Q: The target is a DUF302 domain-containing protein from Bacillales.

Target sequence: MFAYTVETNQSVDEAVQALEQSLSNHKFGVLWKLDIPTKLMEKGIQLDQDFRVLEVCNPDVAKKVLTRNQKGGYFLPCKIVVYTSSETFKTEIGLLRPTELMGLIEDENLESIAEEAEKAMIQAIEEAK

Starting minibinder: SNSSDEMLQFFLNKLFFAIETGDYDGLTEDELEIAKLFLEEMIEQLKGDEEGDEDFQEIREIMLPRLERREKEVEKRLKELEKKKSS

In silico complex, binder last:
């Protein structure tokens, strides 16, 4: 599911706040944040685990992807999850690796763009943890 | 692996993949309803967020109509499923 995951001792809220700052330092912004337990409860599904999904974008990278191959848009924006592990009870930060997703399109230039974006997001995650 | 964390993430990735591609063929009615709630929240956040620089505004202008189209597609699919129950 997620190709890159780290642990942190911060709460989910603290980790999300640190991520927003470190991602901003790498020119990535958060387009939206989903509070999964809150949304599932609207359908009557109880989830007792903090779980956030951040959808993030570097506008310059997004423009390059869409200009190069519109199918790249299927995998924009990039997804970062932040949740309390039900096994360790620590916060985990996970990135669905853009290089894995873009590889499905079989375009060498998209794969190169995805590699640079992935490296920057991994670095931002390491700085936030 | 069968951990509850992995099962939740697999479920969510299924929904997000459908939203991102517009391919709803593998979703149950309950999953479609949850996808609609996610889309409504995404759309609400994009409409309410007028801050940020011009580059982010351009991306929001691209993304908002795509999310609105996805929401209409989910609604259409839900209506089709309801008609099948009544026929």
């Amino acid at each position: 599911m997620f190709a890159y995951t780290v642990e942190t001792n911060q709460s989910v809220d603290e980790a999300v706040q640190a991520l927003e700052q470190s991602l901003s330092n790498h020119k990535f912004g958060v387009l939206w944040k989903l509070d999964i337990p809150t949304k599932l409860m609207e359908k009557g599904i109880q989830l007792d685990q903090d779980f956030r999904v951040l959808e993030v974008c570097n506008p310059d990278v997004a423009k390059k992807v869409l200009t190069r191959n519109q199918k790249g848009g299927y995998f924009l924006p990039c997804k970062i999850v932040v949740y309390t592990s039900s096994e360790t009870f620590k916060t985990e930060i996970g990135l669905l690796r853009p290089t894995e997703l873009m590889g499905l399109i079989e375009d060498e230039n998209l794969e190169s763009i995805a590699e640079e974006a992935e490296k920057a997001m991994i670095q931002a995650i390491e700085e936030a943890k | 692996s069968n951990s509850s964390d992995e099962m939740l993430q697999f479920f969510l990735n299924k929904l997000f993949f459908a939203i991102e591609t517009g391919d709803y063929d593998g979703l149950t009615e309950d999953e479609l309803e949850i996808a609609k709630l996610f889309l409504e929240e995404m759309i609400e956040q994009l409409k309410g967020d007028e801050e940020g620089d011009e580059d982010f505004q351009e991306i929001r202008e691209i993304m908002l109509p795509r999310l609105e189209r996805r929401e209409k597609e989910v609604e259409k699919r839900l209506k089709e499923l309801e008609k099948k129950k009544s026929s």

A: Every structure and binding outcome here comes from computation, not experiment.

Q: In which direction does glycine in place of the binder's Asp55 push predicted binding?

A: Nowhere; it stays put. Asp55 forms a salt bridge with target Lys63 but also sits near the like-charged Asp60. Glycine removes attraction and repulsion together, which may cancel out. The starting sequence remains the working design.

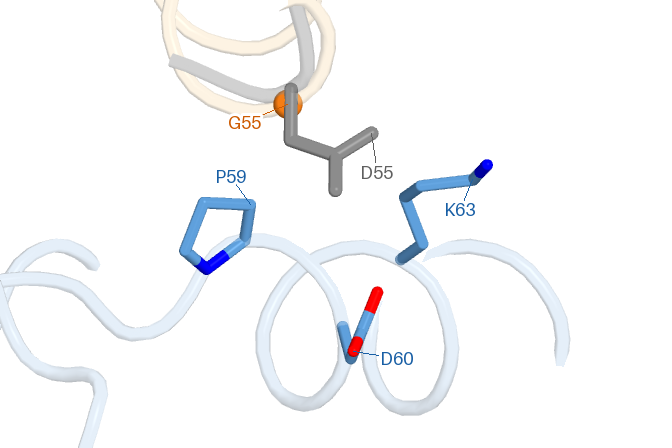
Glycine (orange) in place of Asp55 (gray), with target Pro59, Asp60 and Lys63 (blue). In every panel, a dashed line is a polar contact in that particular model; only those that persist from model to model count as bonds in the text.

Q: Tell me whether histidine, aspartate and phenylalanine in place of Leu8, Phe10 and Ile59 leave the binder holding the target better or worse than the working design.

A: Far worse, as modelled. His8 loses leucine's contact with target Phe51, while Phe59 leaves target Pro59 and reaches Leu76 and Pro77. Position 10 has no stable contact either way. Lost hydrophobic packing or added bulk could be responsible.

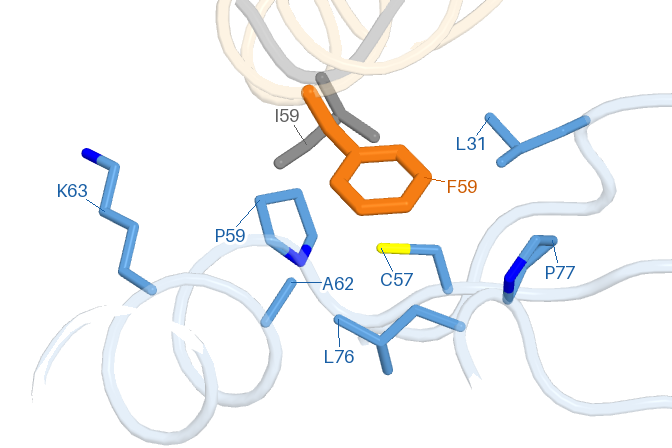
Phenylalanine in place of Ile59, with target Leu31, Pro59, Leu76 and Pro77.

Q: Could glutamate in place of Ile59 cost the binder some grip?

A: No, the predicted grip stays as before. Glutamate still lies against target Leu31, Cys57 and Pro59, so its carbon stem may stand in for isoleucine.

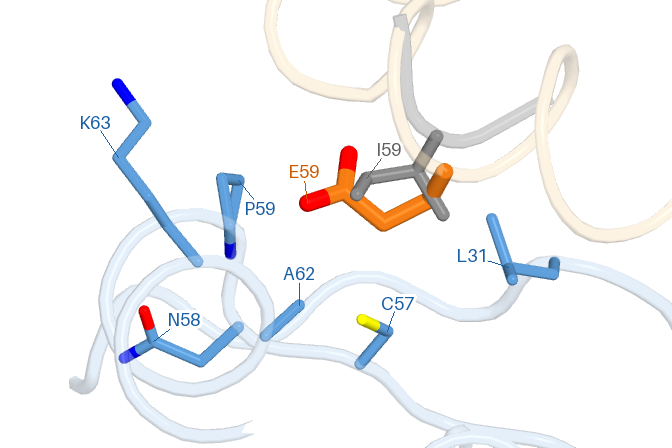
Glutamate in place of Ile59, with target Leu31, Cys57, Pro59 and Ala62.

Q: Determine whether binding rises with valine, tryptophan and methionine in place of Phe10, Phe16 and Ile59.

A: No, it is predicted to fall. Trp16 retains target Leu34, Val53 and Lys79, adding Ile36 and a hydrogen bond to target Glu55. Met59 keeps isoleucine's partners, and Val10 has no lasting ones. These contacts don't explain the decline.

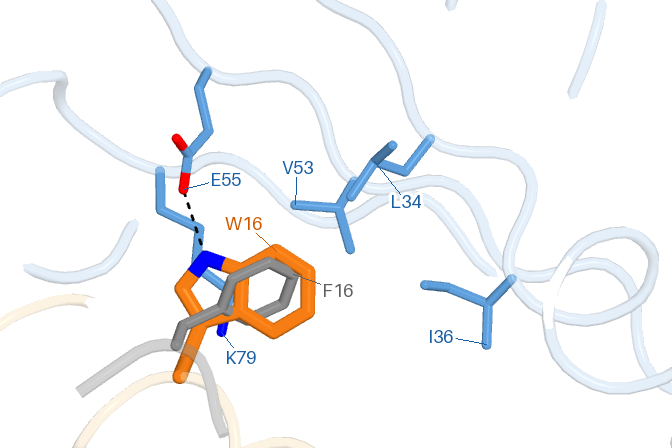
Tryptophan in place of Phe16, with target Leu34, Ile36, Val53, Glu55 and Lys79.

Q: Which way does alanine in place of Leu12 push binding?

A: Sharply downward, in the prediction. Leu12 rests against target Ile36 and Phe51, and alanine holds neither. Its methyl group is probably too short to cover this hydrophobic patch.

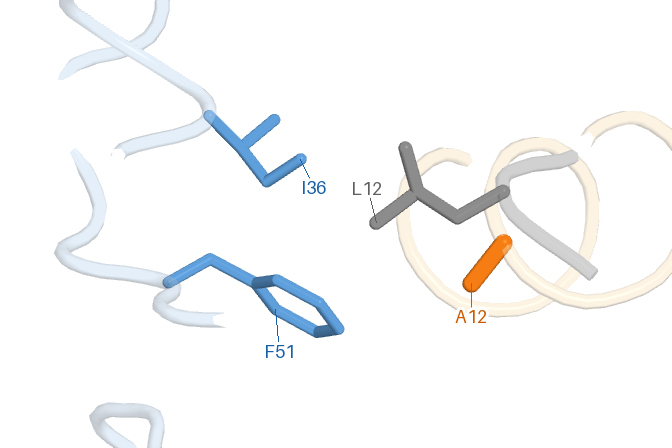
Alanine in place of Leu12, with target Ile36 and Phe51.

Q: Does a mutant with alanine, phenylalanine and tyrosine in place of Asp5, Leu12 and Glu58 bind better or worse than the working design?

A: Much worse, by computation. Ala5 gives up hydrogen bonds to target Gln49, Ser85 and Ser86. Phe12 only grazes target Phe51, and Tyr58 loses the salt bridge to target Lys63. Any of these losses could contribute.

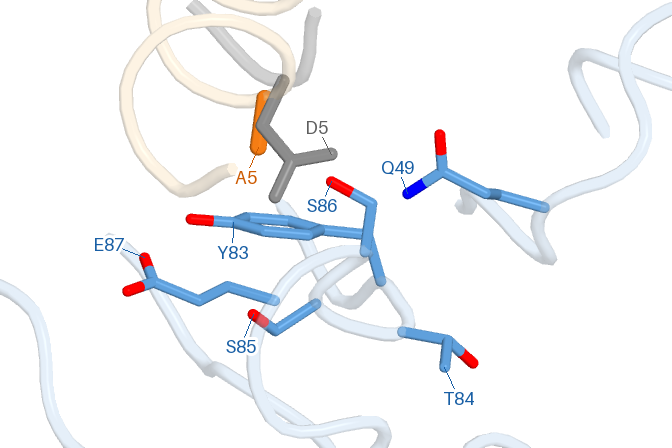
Alanine in place of Asp5, with target Gln49, Tyr83, Ser85 and Ser86.

Q: Could alanine in place of both Gln9 and Leu67, with methionine in place of Phe16, loosen the grip?

A: No, it is expected to hold. Ala9 lets go of target Phe51 and Tyr83, and Ala67 of target Trp32. Met16 trades target Leu34 and Val53 for Trp32. The lost contacts seem either dispensable or offset by new ones.

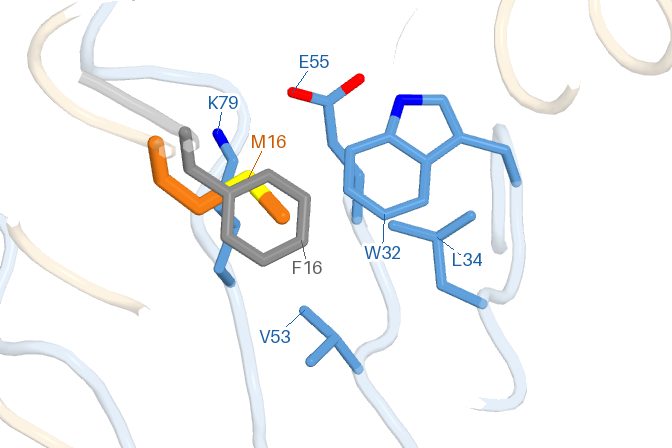
Methionine in place of Phe16, with target Trp32, Leu34, Val53 and Lys79.

Q: Does binding rise with glutamate in place of Asp30?

A: No, predicted binding stays flat. The salt bridge to target Lys43 gives way to a faint contact with Ile45. The binder's Glu33 also pairs with that lysine, perhaps cushioning the loss.

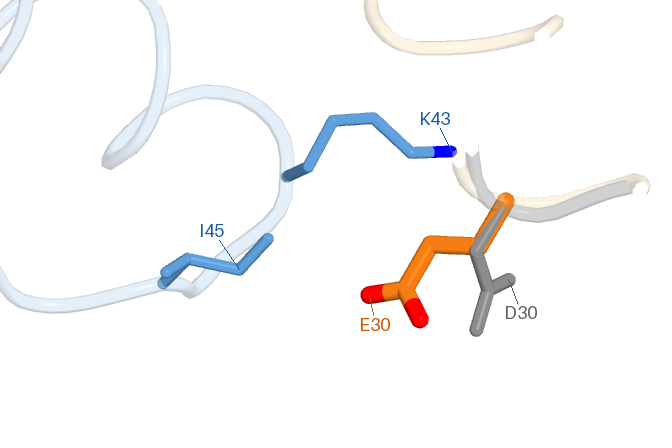
Glutamate in place of Asp30, with target Lys43 and Ile45.

Q: Where does glutamate in place of Asp55 move binding?

A: Essentially nowhere, as modelled. It stays beside target Pro59 and Asp60 but loses the salt bridge to Lys63. As with glycine, that bridge appears expendable.

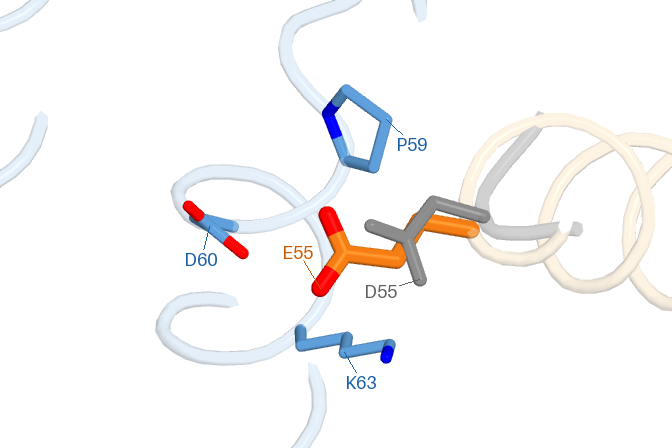
Glutamate in place of Asp55, with target Pro59, Asp60 and Lys63.

Q: Tell me whether tryptophan, phenylalanine and serine in place of Asp5, Asn13 and Arg66 leave the binder gripping the target better or worse than the working design.

A: Worse, the prediction says. Trp5 leans on target Gln49, Phe51 and Tyr83 without aspartate's hydrogen bonds. Phe13 gains target Phe2, while Ser66 drops a hydrogen bond to the backbone of target Gly73. The new packing may not repay the lost polar contacts.

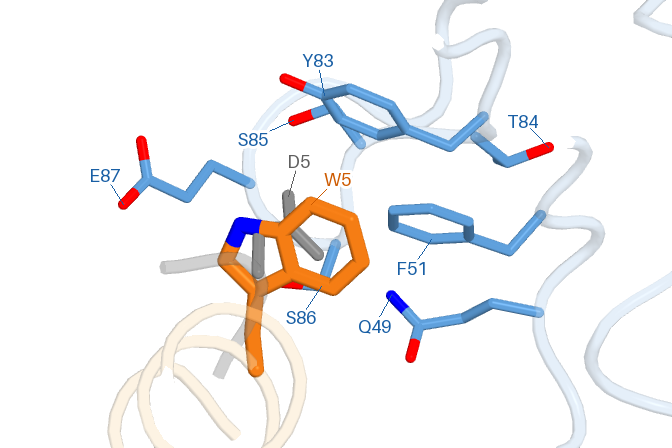
Tryptophan in place of Asp5, with target Gln49, Phe51, Tyr83 and Ser86.

Q: Could methionine in place of Ile62 weaken the hold?

A: No, the computed hold is about the same. Both hydrophobic side chains meet target Leu66. The working design is still the starting sequence.

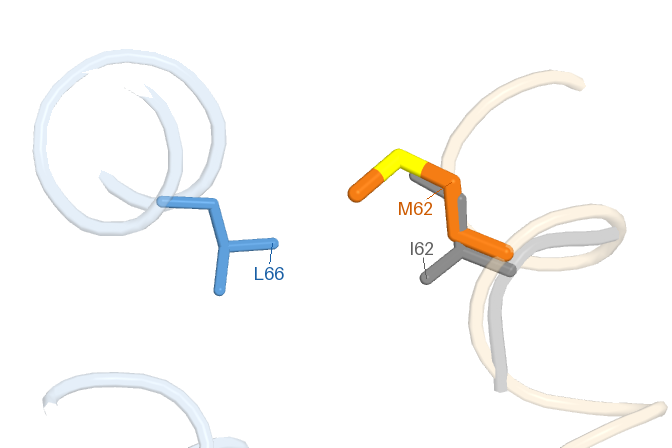
Methionine in place of Ile62, with target Leu66.

Q: Determine whether binding rises with methionine in place of Gln9.

A: Yes, predicted binding rises, and this mutant becomes the working design. Methionine forfeits glutamine's hydrogen bond to target Tyr83, but still touches that ring and Phe51, and adds Val81. A nonpolar chain probably suits this greasy patch better than an amide, which is costly to pull out of water.

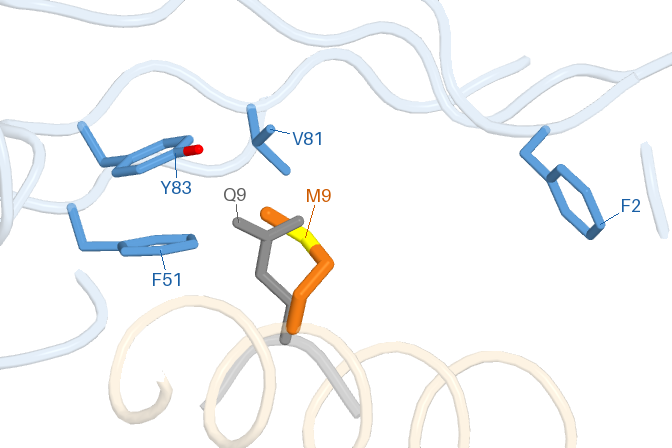
Methionine in place of Gln9, with target Phe2, Phe51, Val81 and Tyr83.

Q: In which direction do isoleucine, histidine and leucine in place of Leu37, Leu46 and Phe56 push binding?

A: Upward, as computed, so all three join Met9 in the working design. Ile37 extends from target Glu42 to Lys39 and Lys43. His46 touches target Trp32 as well as Leu31, and Leu56 keeps target Gly29, Leu31 and Pro59. The binder's Arg60 also gains hydrogen bonds to the backbone of target Val30 and Leu31. The broader contact may help, but no single replacement can take the credit.

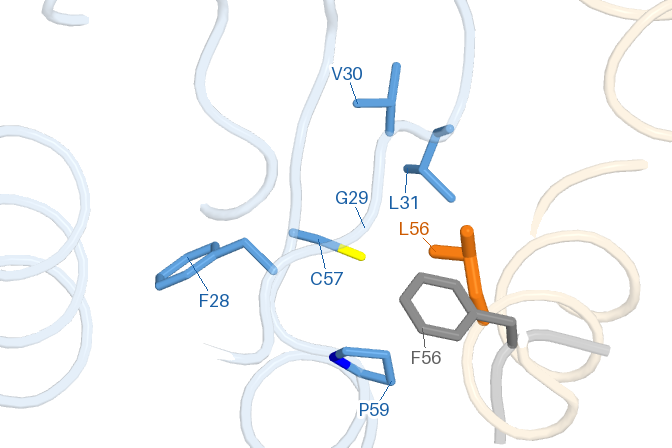
Leucine in place of Phe56, with target Gly29, Val30, Leu31 and Pro59.

Q: With isoleucine in place of Met42, does the mutant bind better or worse than this working design?

A: Neither; binding is predicted to be about equal. Isoleucine keeps target Trp32 and adds Leu34, while the binder's His46 slips off target Leu31, possibly an even trade. The replacement is not kept.

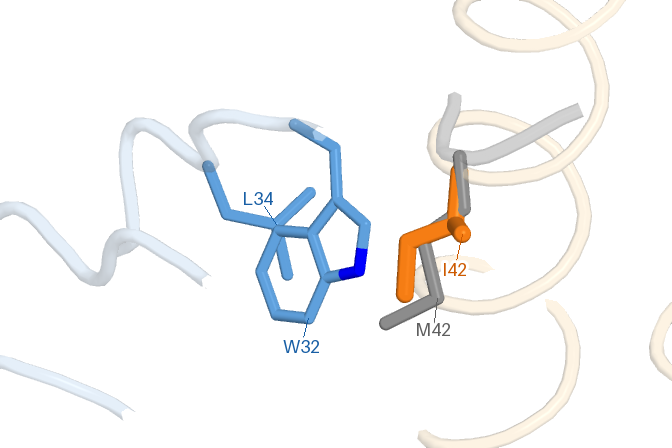
Isoleucine in place of Met42, with target Trp32 and Leu34.

Q: Could isoleucine, phenylalanine and methionine in place of Met42, Asp49 and Ile59 cost some grip?

A: No, the modelled grip is much as before. Ile42 again adds target Leu34, and loop position 49 has no stable partner either way. Met59 exchanges target Pro59 and Lys63 for Leu66, apparently shifting the packing without improving it.

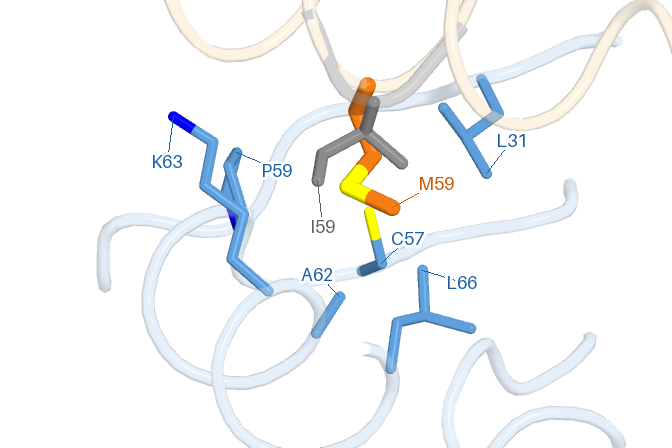
Methionine in place of Ile59, with target Leu31, Pro59, Lys63 and Leu66.

Q: Does binding rise with isoleucine, leucine and phenylalanine in place of Leu8, Met9 and Asp49?

A: No, it stays level in the prediction. Ile8 keeps target Leu47 and Phe51, and Leu9 matches methionine's current contacts with target Phe2, Phe51, Val81 and Tyr83. Phe49 again finds no partner. Similar hydrophobic side chains seem to do the same job here.

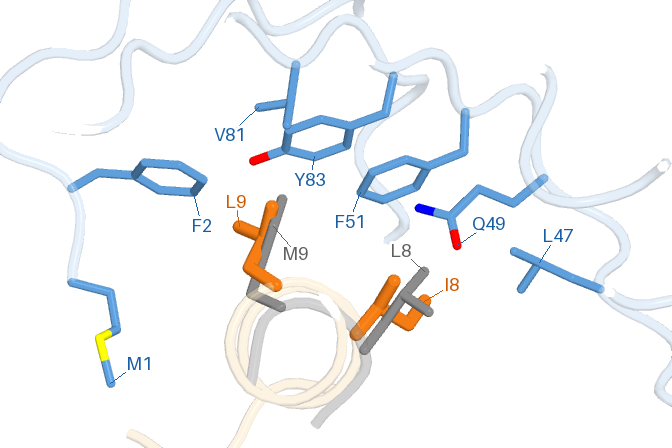
Leucine in place of Met9 and isoleucine in place of Leu8, with target Leu47, Phe51, Val81 and Tyr83.

Q: Which way does leucine in place of Ile62 push binding?

A: Neither way, as computed. Leucine sits against target Leu66 just as isoleucine and methionine do, suggesting that exact shape matters little there.

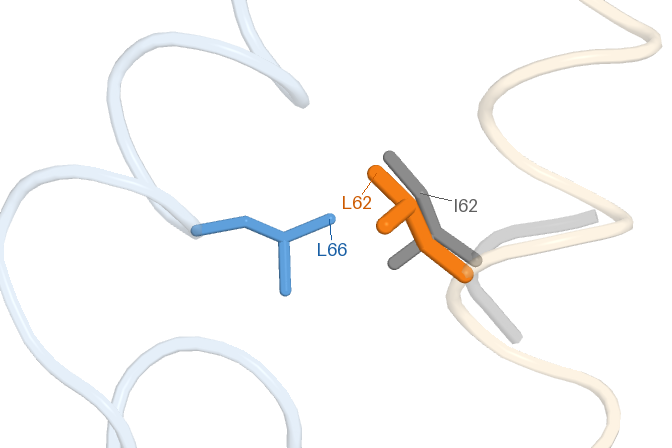
Leucine in place of Ile62, with target Leu66.

Q: Which design comes out best overall?

A: The working design with Met9, Ile37, His46 and Leu56. It is predicted to bind better than the start, and its interface is modelled with confidence.

Its sequence: SNSSDEMLMFFLNKLFFAIETGDYDGLTEDELEIAKIFLEEMIEQHKGDEEGDEDLQEIREIMLPRLERREKEVEKRLKELEKKKSS

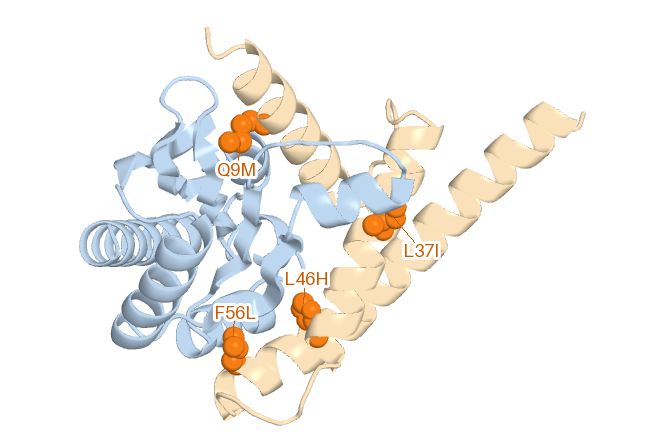
The whole final complex, with the target pale blue, the binder pale orange and the replaced side chains as orange spheres.

Q: What does this target want from a binder?

A: The predictions favor medium-sized hydrophobic side chains at binder positions 8, 9 and 12, covering target Ile36, Leu47, Phe51, Val81 and Tyr83. Leu12 and Met9 have the clearest support, each from a single replacement. Nearby, the binder's Asp5 hydrogen-bonds to target Gln49 and Ser86, and both mutants lacking it fare worse, though each carries other changes.

On the binder's other two helices, the predictions favor Ile37, His46 and Leu56 as a set, the first against target Lys39, Glu42 and Lys43 and the others around target Leu31. Binder positions 30, 42, 55 and 62 tolerate the replacements tried, and 59 accepts glutamate or methionine.

They argue against shrinking Leu12 to alanine. More tentatively, since these come only in combinations, they disfavor histidine at binder position 8, tryptophan at 5 or 16, and phenylalanine at 12 or 59.